The target was a DUF309 domain-containing protein from Planctomycetota.

Target sequence: MPPEGLSLHDERAGWLEGVRLFNDGHFFEAHNAWEEIWHRVTDRRREKFYRAVIQAAVTLELLRRGRAVGVRQVYVSCLKLFEGLPETFMGLHIPGFVAKLRHAIEPVIEDLETRTTRIDPTRLFAIELEYDAFADSRNGEAARIERDPAAGCPETDGAAPPK

Starting binder sequence: SPLEQIADFREEAGESFKEVLKESGSKESIEKFLRGFAKKKGIDPEKFAKFFMDNYEEMVEIFLLILPR

Folding the sequences together gives this model.
Amino acid sequence: MPPEGLSLHDERAGWLEGVRLFNDGHFFEAHNAWEEIWHRVTDRRREKFYRAVIQAAVTLELLRRGRAVGVRQVYVSCLKLFEGLPETFMGLHIPGFVAKLRHAIEPVIEDLETRTTRIDPTRLFAIELEYDAFADSRNGEAARIERDPAAGCPETDGAAPPK
Amino acid sequence: SPLEQIADFREEAGESFKEVLKESGSKESIEKFLRGFAKKKGIDPEKFAKFFMDNYEEMVEIFLLILPR
């Protein structure tokens, strides 16, 4: 028996509210907004995507709190969740987002001995959506959720943190 | 890596671990649970538990921020 349904209209609203909060630097609130919809999403890839962006927001919240070990841990977890998702998904170009996230936490991952950190506001970034993942289409929602992942972009250069 | 091992722990054992924290929260019970998970996964139980406990406050803070599946 399926759990309580989430309309596409309500999912879109929750997704975009989280994006707005993230872009305003309200990372704790962004993760809450996405958690509100995540439990009710039944599509396996969208569910995994929400877990990934929730943890991206938590990474930045821990950065704001000065928690260097936590930043590294959740960042690694976030990267694992993005694995296997299409390169562009939910309107987001994932390698580009990950590169910006890595840049924002760079001092923490370049010095694995540091235990505290501070946010550098000049390294913060906005989520930029390339399309509306929930727009109607003749091909259905799946065709709108992802873009051609092979569109000439190399995948390797923006990905992994140092271990 | 220890970071990846913690990520796996949170994914696979997070709900059970939250219950351990609620029941007792003692260092001994926490360490026993961590070693049990590590042994099940074929990773060094003492190194895994030591890493977690050396960073305990941040590890628990993560569990408070990230809801289990």

All structures were computer models, and every effect on binding was predicted from them rather than measured.

The first trial changed Asp8 to Val and Glu11 to Tyr in the binder's first helix, and the result was a large predicted loss. Asp8 had formed a salt bridge with the target's Lys80, and Glu11 another with its Arg51. With uncharged side chains in their place, the binder could not be positioned reliably. Losing the charge pairing was a plausible cause, though neither replacement could be blamed individually. The starting design remained the running best.

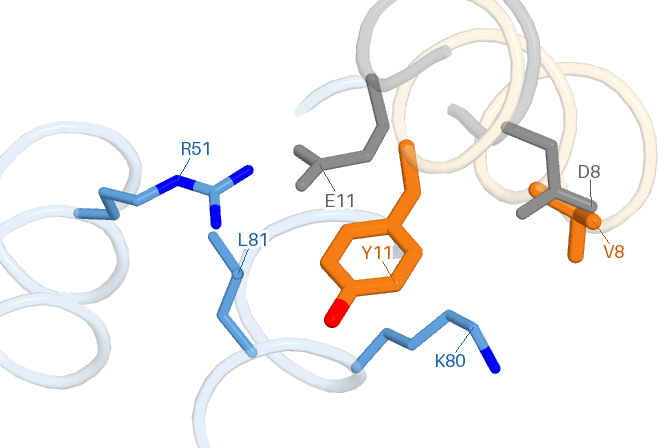
Asp8 to Val and Glu11 to Tyr beside the target's Arg51, Lys80 and Leu81, with old side chains gray, new ones orange and target residues blue. Throughout, dashed lines are the polar contacts of just the one model drawn; the discussion ignores those that don't recur across predictions.

Trial 2 paired Glu4 to Asp, in the first helix, with Leu65 to Tyr, in the third. The modelled interface deteriorated, and both were dropped. Asp4 made a salt bridge with the target's Lys80, which Glu4 had only grazed. However, Leu65 had nestled against the target's Phe28, Val58, Leu62 and Arg65, with a backbone hydrogen bond to His31, whereas Tyr65 kept no lasting contact. The binder's Arg10 also lost its hydrogen bonds to Gln55 and Ser77. The phenol ring may have been too bulky for this largely hydrophobic patch.

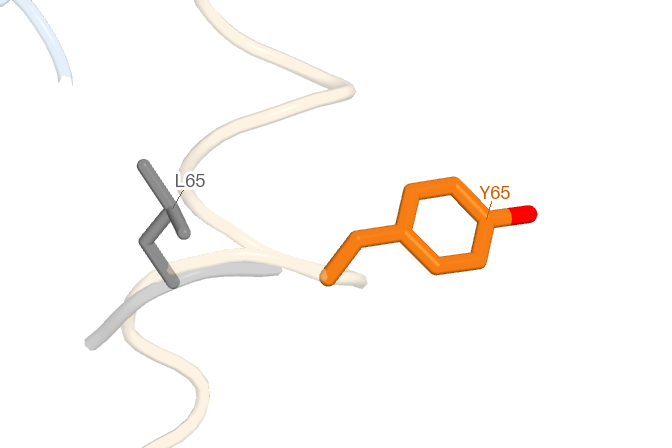
Leu65 to Tyr, with the old binder laid onto the new pose and no target residue near enough to draw.

In trial 3, Glu58 to Gln in the third helix left predicted binding essentially unchanged. Both side chains lay against the target's Arg67 and Val69 and hydrogen-bonded to the backbone of Val69 and Gly70. The amide, which can donate hydrogen bonds as well as accept them, also reached the backbone of the target's Arg115. Elsewhere, the binder's Arg10 let go of Gln55 and its Leu67 left Glu35, perhaps cancelling any benefit. The replacement was not kept.

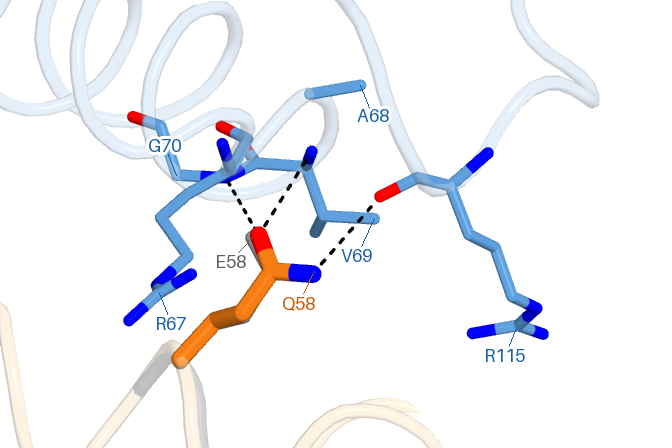
Glu58 to Gln with the target's Arg67, Val69, Gly70 and Arg115.

Trial 4 combined Ile62 to Met, in the third helix, with Leu67 to Ser, in the C-terminal tail; the predicted effect was strongly negative. Met62 still met the target's Gln73 and Val74 but no longer Gly70. Leu67 had covered the target's Glu35, Trp38 and His39, whereas the small serine hydrogen-bonded to Glu35 and rested only against Trp38. These modest shifts did not readily explain so large a loss. Neither replacement was retained.

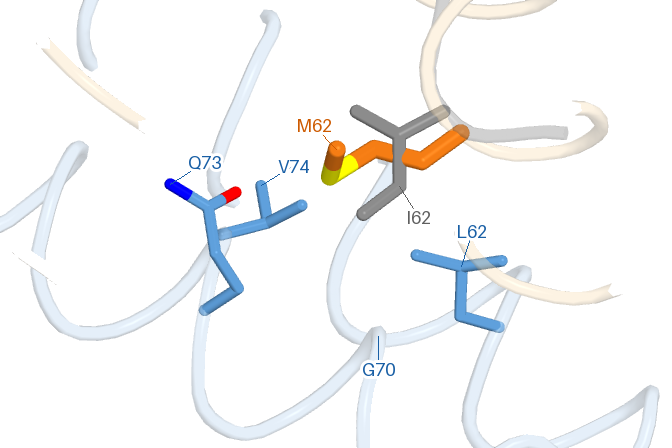
Ile62 to Met with the target's Leu62, Gly70, Gln73 and Val74.

A large predicted loss followed Ile62 to Tyr and Ile66 to Val in trial 5, and the pair was discarded. Ile62 had fitted against the target's Gly70, Gln73 and Val74, while Ile66, just past the third helix, had contacted Gln55, Val58 and Val74. The variant gave no dependable model of the complex. Tyrosine may have crowded its site, or the shorter valine may have left a gap.

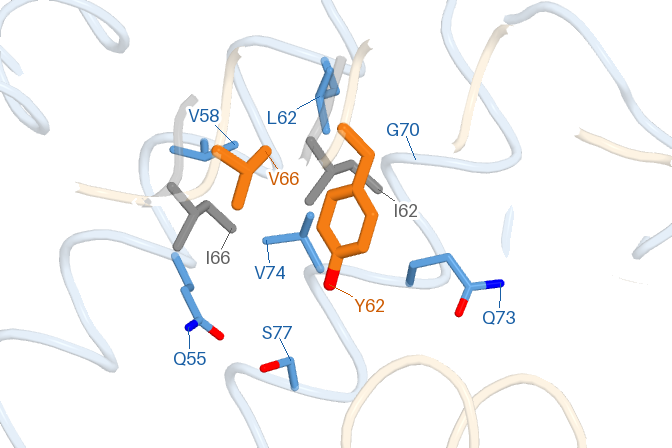
Ile62 to Tyr and Ile66 to Val among the target's Gln55, Val58, Leu62, Gly70, Gln73 and Val74.

With Leu65 to Met in the third helix and Leu67 to Arg in the tail, trial 6 produced a predicted gain. Methionine gave up the target's Arg65 but kept Phe28, Val58, Leu62 and the backbone hydrogen bond to His31, as might be expected of a flexible hydrophobic chain. The binder's new Arg67 left Trp38 and His39 while holding on to Glu35, placing a positive charge beside an acidic part of the target. Either replacement could have been responsible, and both entered the running best.

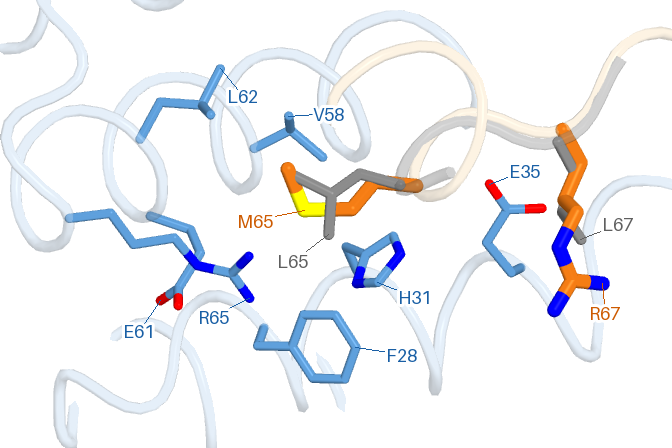
Leu65 to Met and Leu67 to Arg with the target's Phe28, His31, Glu35, Val58 and Leu62.

Trial 7 made Glu58 to Gln on this new background, and the modelled interface improved. Glutamine again preserved the glutamate's contacts and added a hydrogen bond to the backbone of the target's Arg115, while the binder's Glu61 settled against the target's Arg67. This time nothing was lost elsewhere, which may explain the difference from trial 3. Gln58 was carried forward.

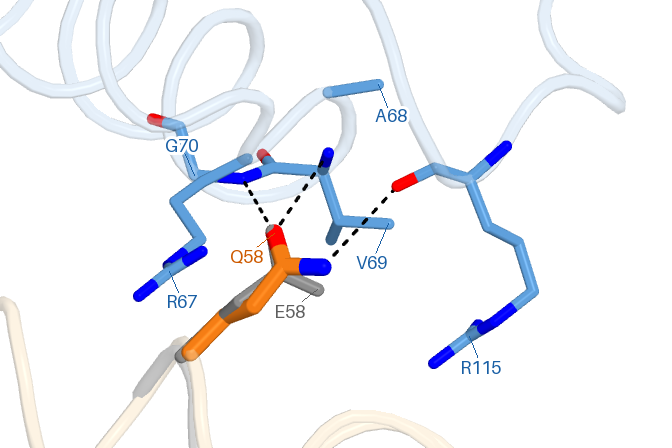
Glu58 to Gln beside the target's Arg67, Val69, Gly70 and Arg115.

Trial 8 introduced Gly36 to Ala in the second helix and Met59 to Leu in the third, with a positive predicted effect. Position 36 had no persistent target contact either way, and Leu59 leaned on the target's Gln73 as methionine had. The binder's Ala7 picked up Lys80, and its Ile62 exchanged the target's Leu62 and Gly70 for Gln73. The contacts offered no clear explanation, although alanine favors a helix more than glycine does and might have steadied the fold. Both replacements joined the running best.

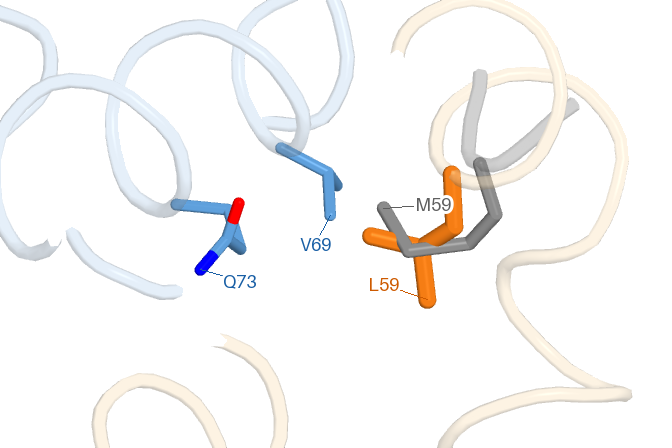
Met59 to Leu next to the target's Val69 and Gln73.

Trial 9 tested Leu3 to Asn, near the start of the first helix, together with Ile66 to Leu in the tail. The modelled interface deteriorated sharply. Leu3 had spanned the target's Arg72, Gln73 and Val76, but asparagine held only Gln73. Leu66 kept Gln55 and Val58 and lost Val74. The binder's Ala7 also came away from Ser77 and Lys80, and its Asp8 lost the salt bridge to Lys80, suggesting a loosened first helix. Both replacements were set aside.

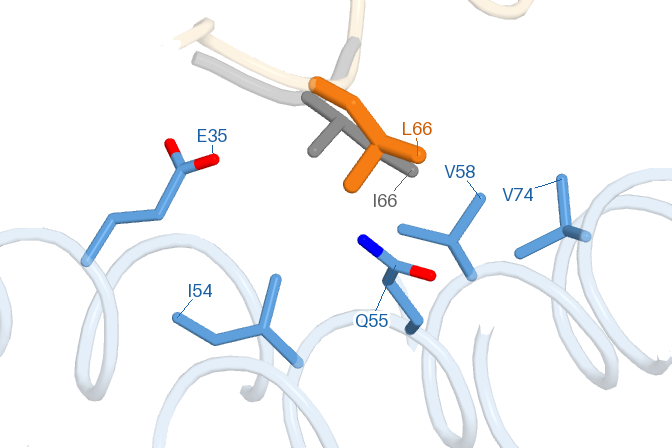
Ile66 to Leu with the target's Gln55, Val58 and Val74.

Leu3 to Asn alone, in trial 10, gave a predicted loss and was not kept. Asparagine touched the same target residues as leucine and preserved the backbone hydrogen bond to Gln73, though the binder's Ala7 lost Lys80. A polar amide was probably a poorer partner than leucine for Val76 and the aliphatic stretches of Arg72 and Gln73.

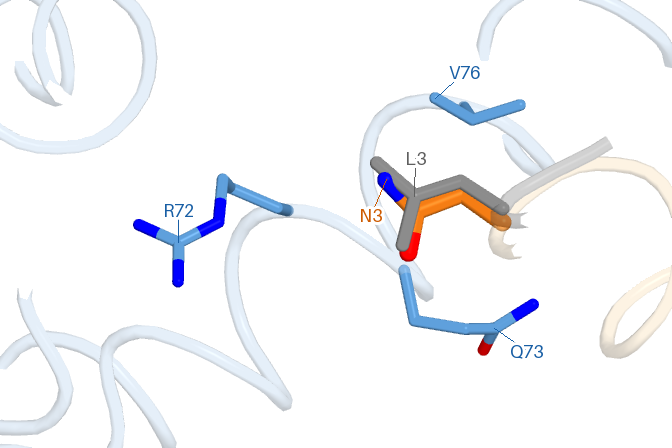
Leu3 to Asn against the target's Arg72, Gln73 and Val76.

In trial 11, Ser26 to Thr in a loop and Arg69 to Lys at the C-terminus made no appreciable predicted difference. Neither residue at position 26 engaged the target consistently. Lys69 lacked the arginine's salt bridge to the target's Glu47 and still lay against the similarly charged Arg51. The running best stayed as it was.

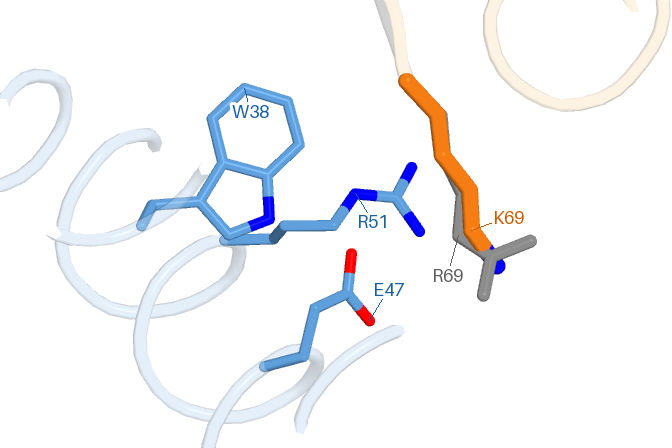
Arg69 to Lys near the target's Trp38, Glu47 and Arg51.

The predicted effect of Ile66 to Leu by itself, in trial 12, was negative. Leucine again reached the target's Gln55 and Val58 but missed Val74. The binder's Arg10 lost its hydrogen bond to Gln55, Ala7 lost Lys80, and Arg69 shifted from Arg51 toward Trp38. Since the isomers are equal in size, isoleucine's branching close to the backbone probably suited the site better. Ile66 stayed.

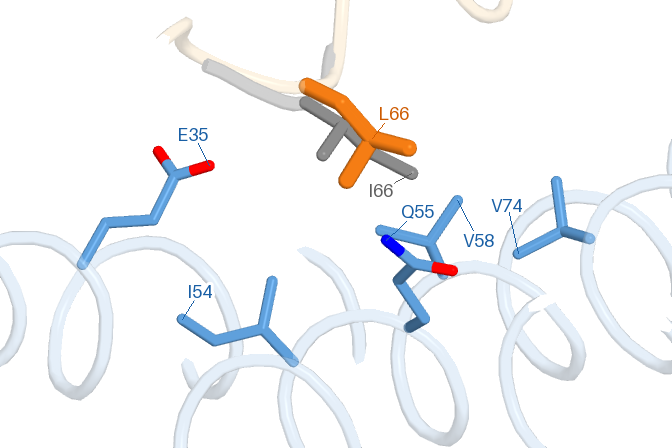
Ile66 to Leu amid the target's Glu35, Ile54, Gln55, Val58 and Val74.

Trial 13 coupled Val20 to Leu, in the first helix, with Ile66 to Leu and yielded a predicted loss. Position 20 stayed clear of the interface with either side chain, and Leu66 once more fell short of the target's Val74. The resemblance to trial 12 suggested that position 66 accounted for the result. Neither replacement was adopted.

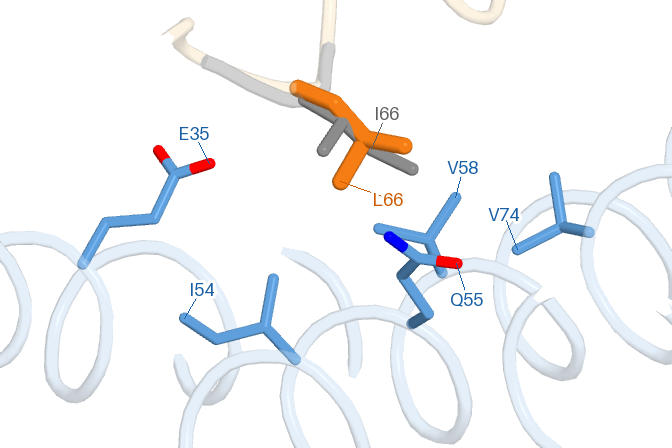
Ile66 to Leu alongside the target's Gln55, Val58 and Val74.

When trial 14 changed Pro2 to His and Leu3 to Asn at the start of the first helix, the modelled interface deteriorated. Neither proline nor histidine held the target. Asn3 retained the target's Gln73 and Val76 but not Arg72, and the binder's Ala7 again lost Lys80. As in trial 10, removing the leucine was the likely cause, and the pair was dropped.

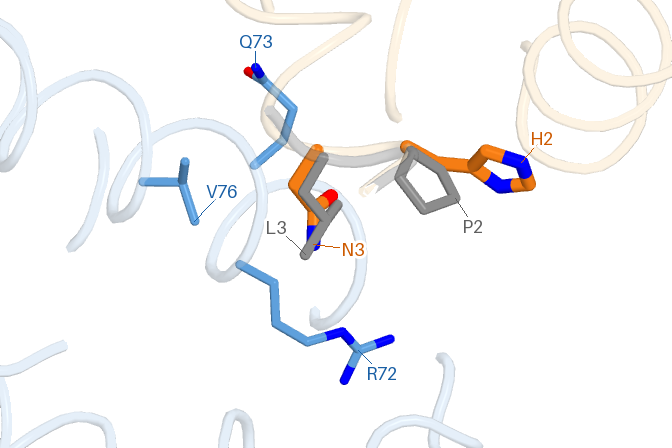
Pro2 to His and Leu3 to Asn with the target's Arg72, Gln73 and Val76.

Trial 15 isolated Arg69 to Lys, and the predicted effect was neutral. The salt bridge to the target's Glu47 disappeared while the contact with Arg51 persisted, implying that this terminal ion pair contributed little. Arg69 was left in place.

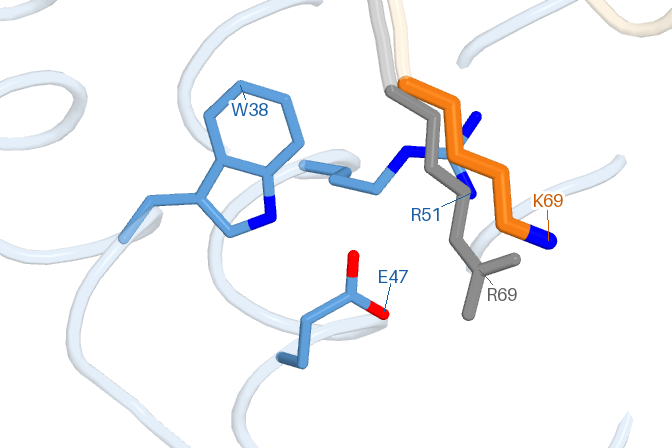
Arg69 to Lys beside the target's Trp38, Glu47 and Arg51.

Trial 16 brought together Ile62 to Phe in the third helix and Pro68 to Lys in the tail, for a large predicted loss. Ile62 had sat against the target's Gln73 and Val74, while Pro68 had merely brushed Trp38 and His39. No trustworthy binding arrangement emerged, and both replacements were discarded. An aromatic ring may not have fitted at position 62, though removing proline could also have unsettled the tail.

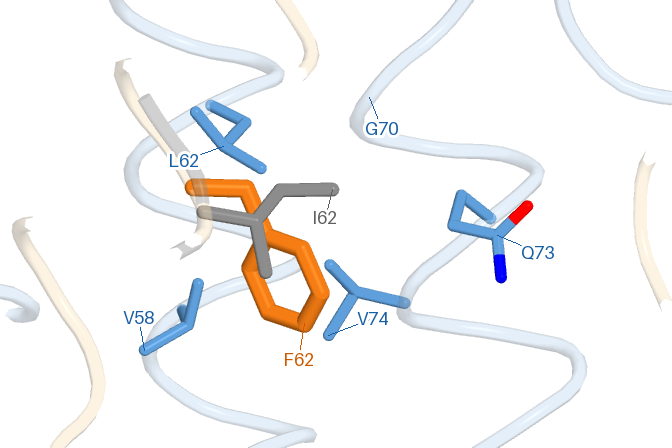
Ile62 to Phe with the target's Val58, Leu62, Gly70, Gln73 and Val74.

The best design overall came from trial 8 and carried Gly36 to Ala, Glu58 to Gln, Met59 to Leu, Leu65 to Met and Leu67 to Arg. It showed a large predicted gain over the start, with a confidently modelled interface.

Final binder sequence: SPLEQIADFREEAGESFKEVLKESGSKESIEKFLRAFAKKKGIDPEKFAKFFMDNYEQLVEIFLMIRPR

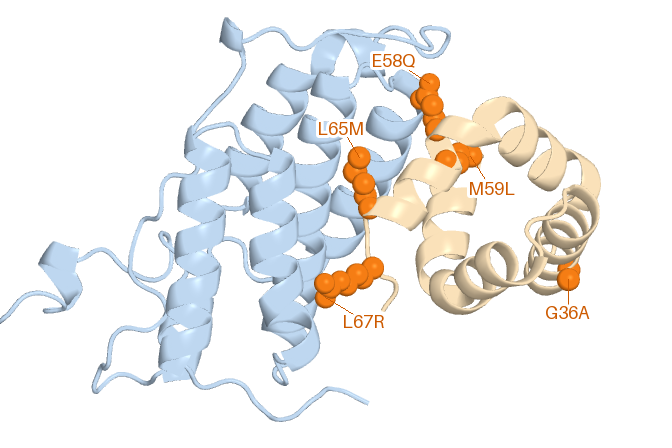
The whole final complex, with the target pale blue, the binder pale orange and the side chains that differ from the start as orange spheres.

Against this target, the predictions favored an interface carried by the binder's first helix, third helix and tail. In the first helix, that meant a hydrophobic Leu3 against the target's Val76, acidic residues at positions 8 and 11 facing Lys80 and Arg51, and Arg10 hydrogen-bonding to Gln55, Gln73 and Ser77. Further along, they favored an amide at binder position 58 for the target backbone at Val69, Gly70 and Arg115, and aliphatic side chains at 59, 62, 65 and 66, with isoleucines at 62 and 66 reaching Val74. Arginine at binder position 67 formed salt bridges with the target's Glu35 and Glu36 in the final model, while position 69 accepted arginine or lysine.

The clearest things to avoid, by these predictions, were asparagine at binder position 3 and leucine at 66, each unfavorable on its own. Designs that removed both acids at 8 and 11, put methionine or an aromatic ring at 62, or placed tyrosine at 65 also fared poorly, though that evidence came only from paired replacements.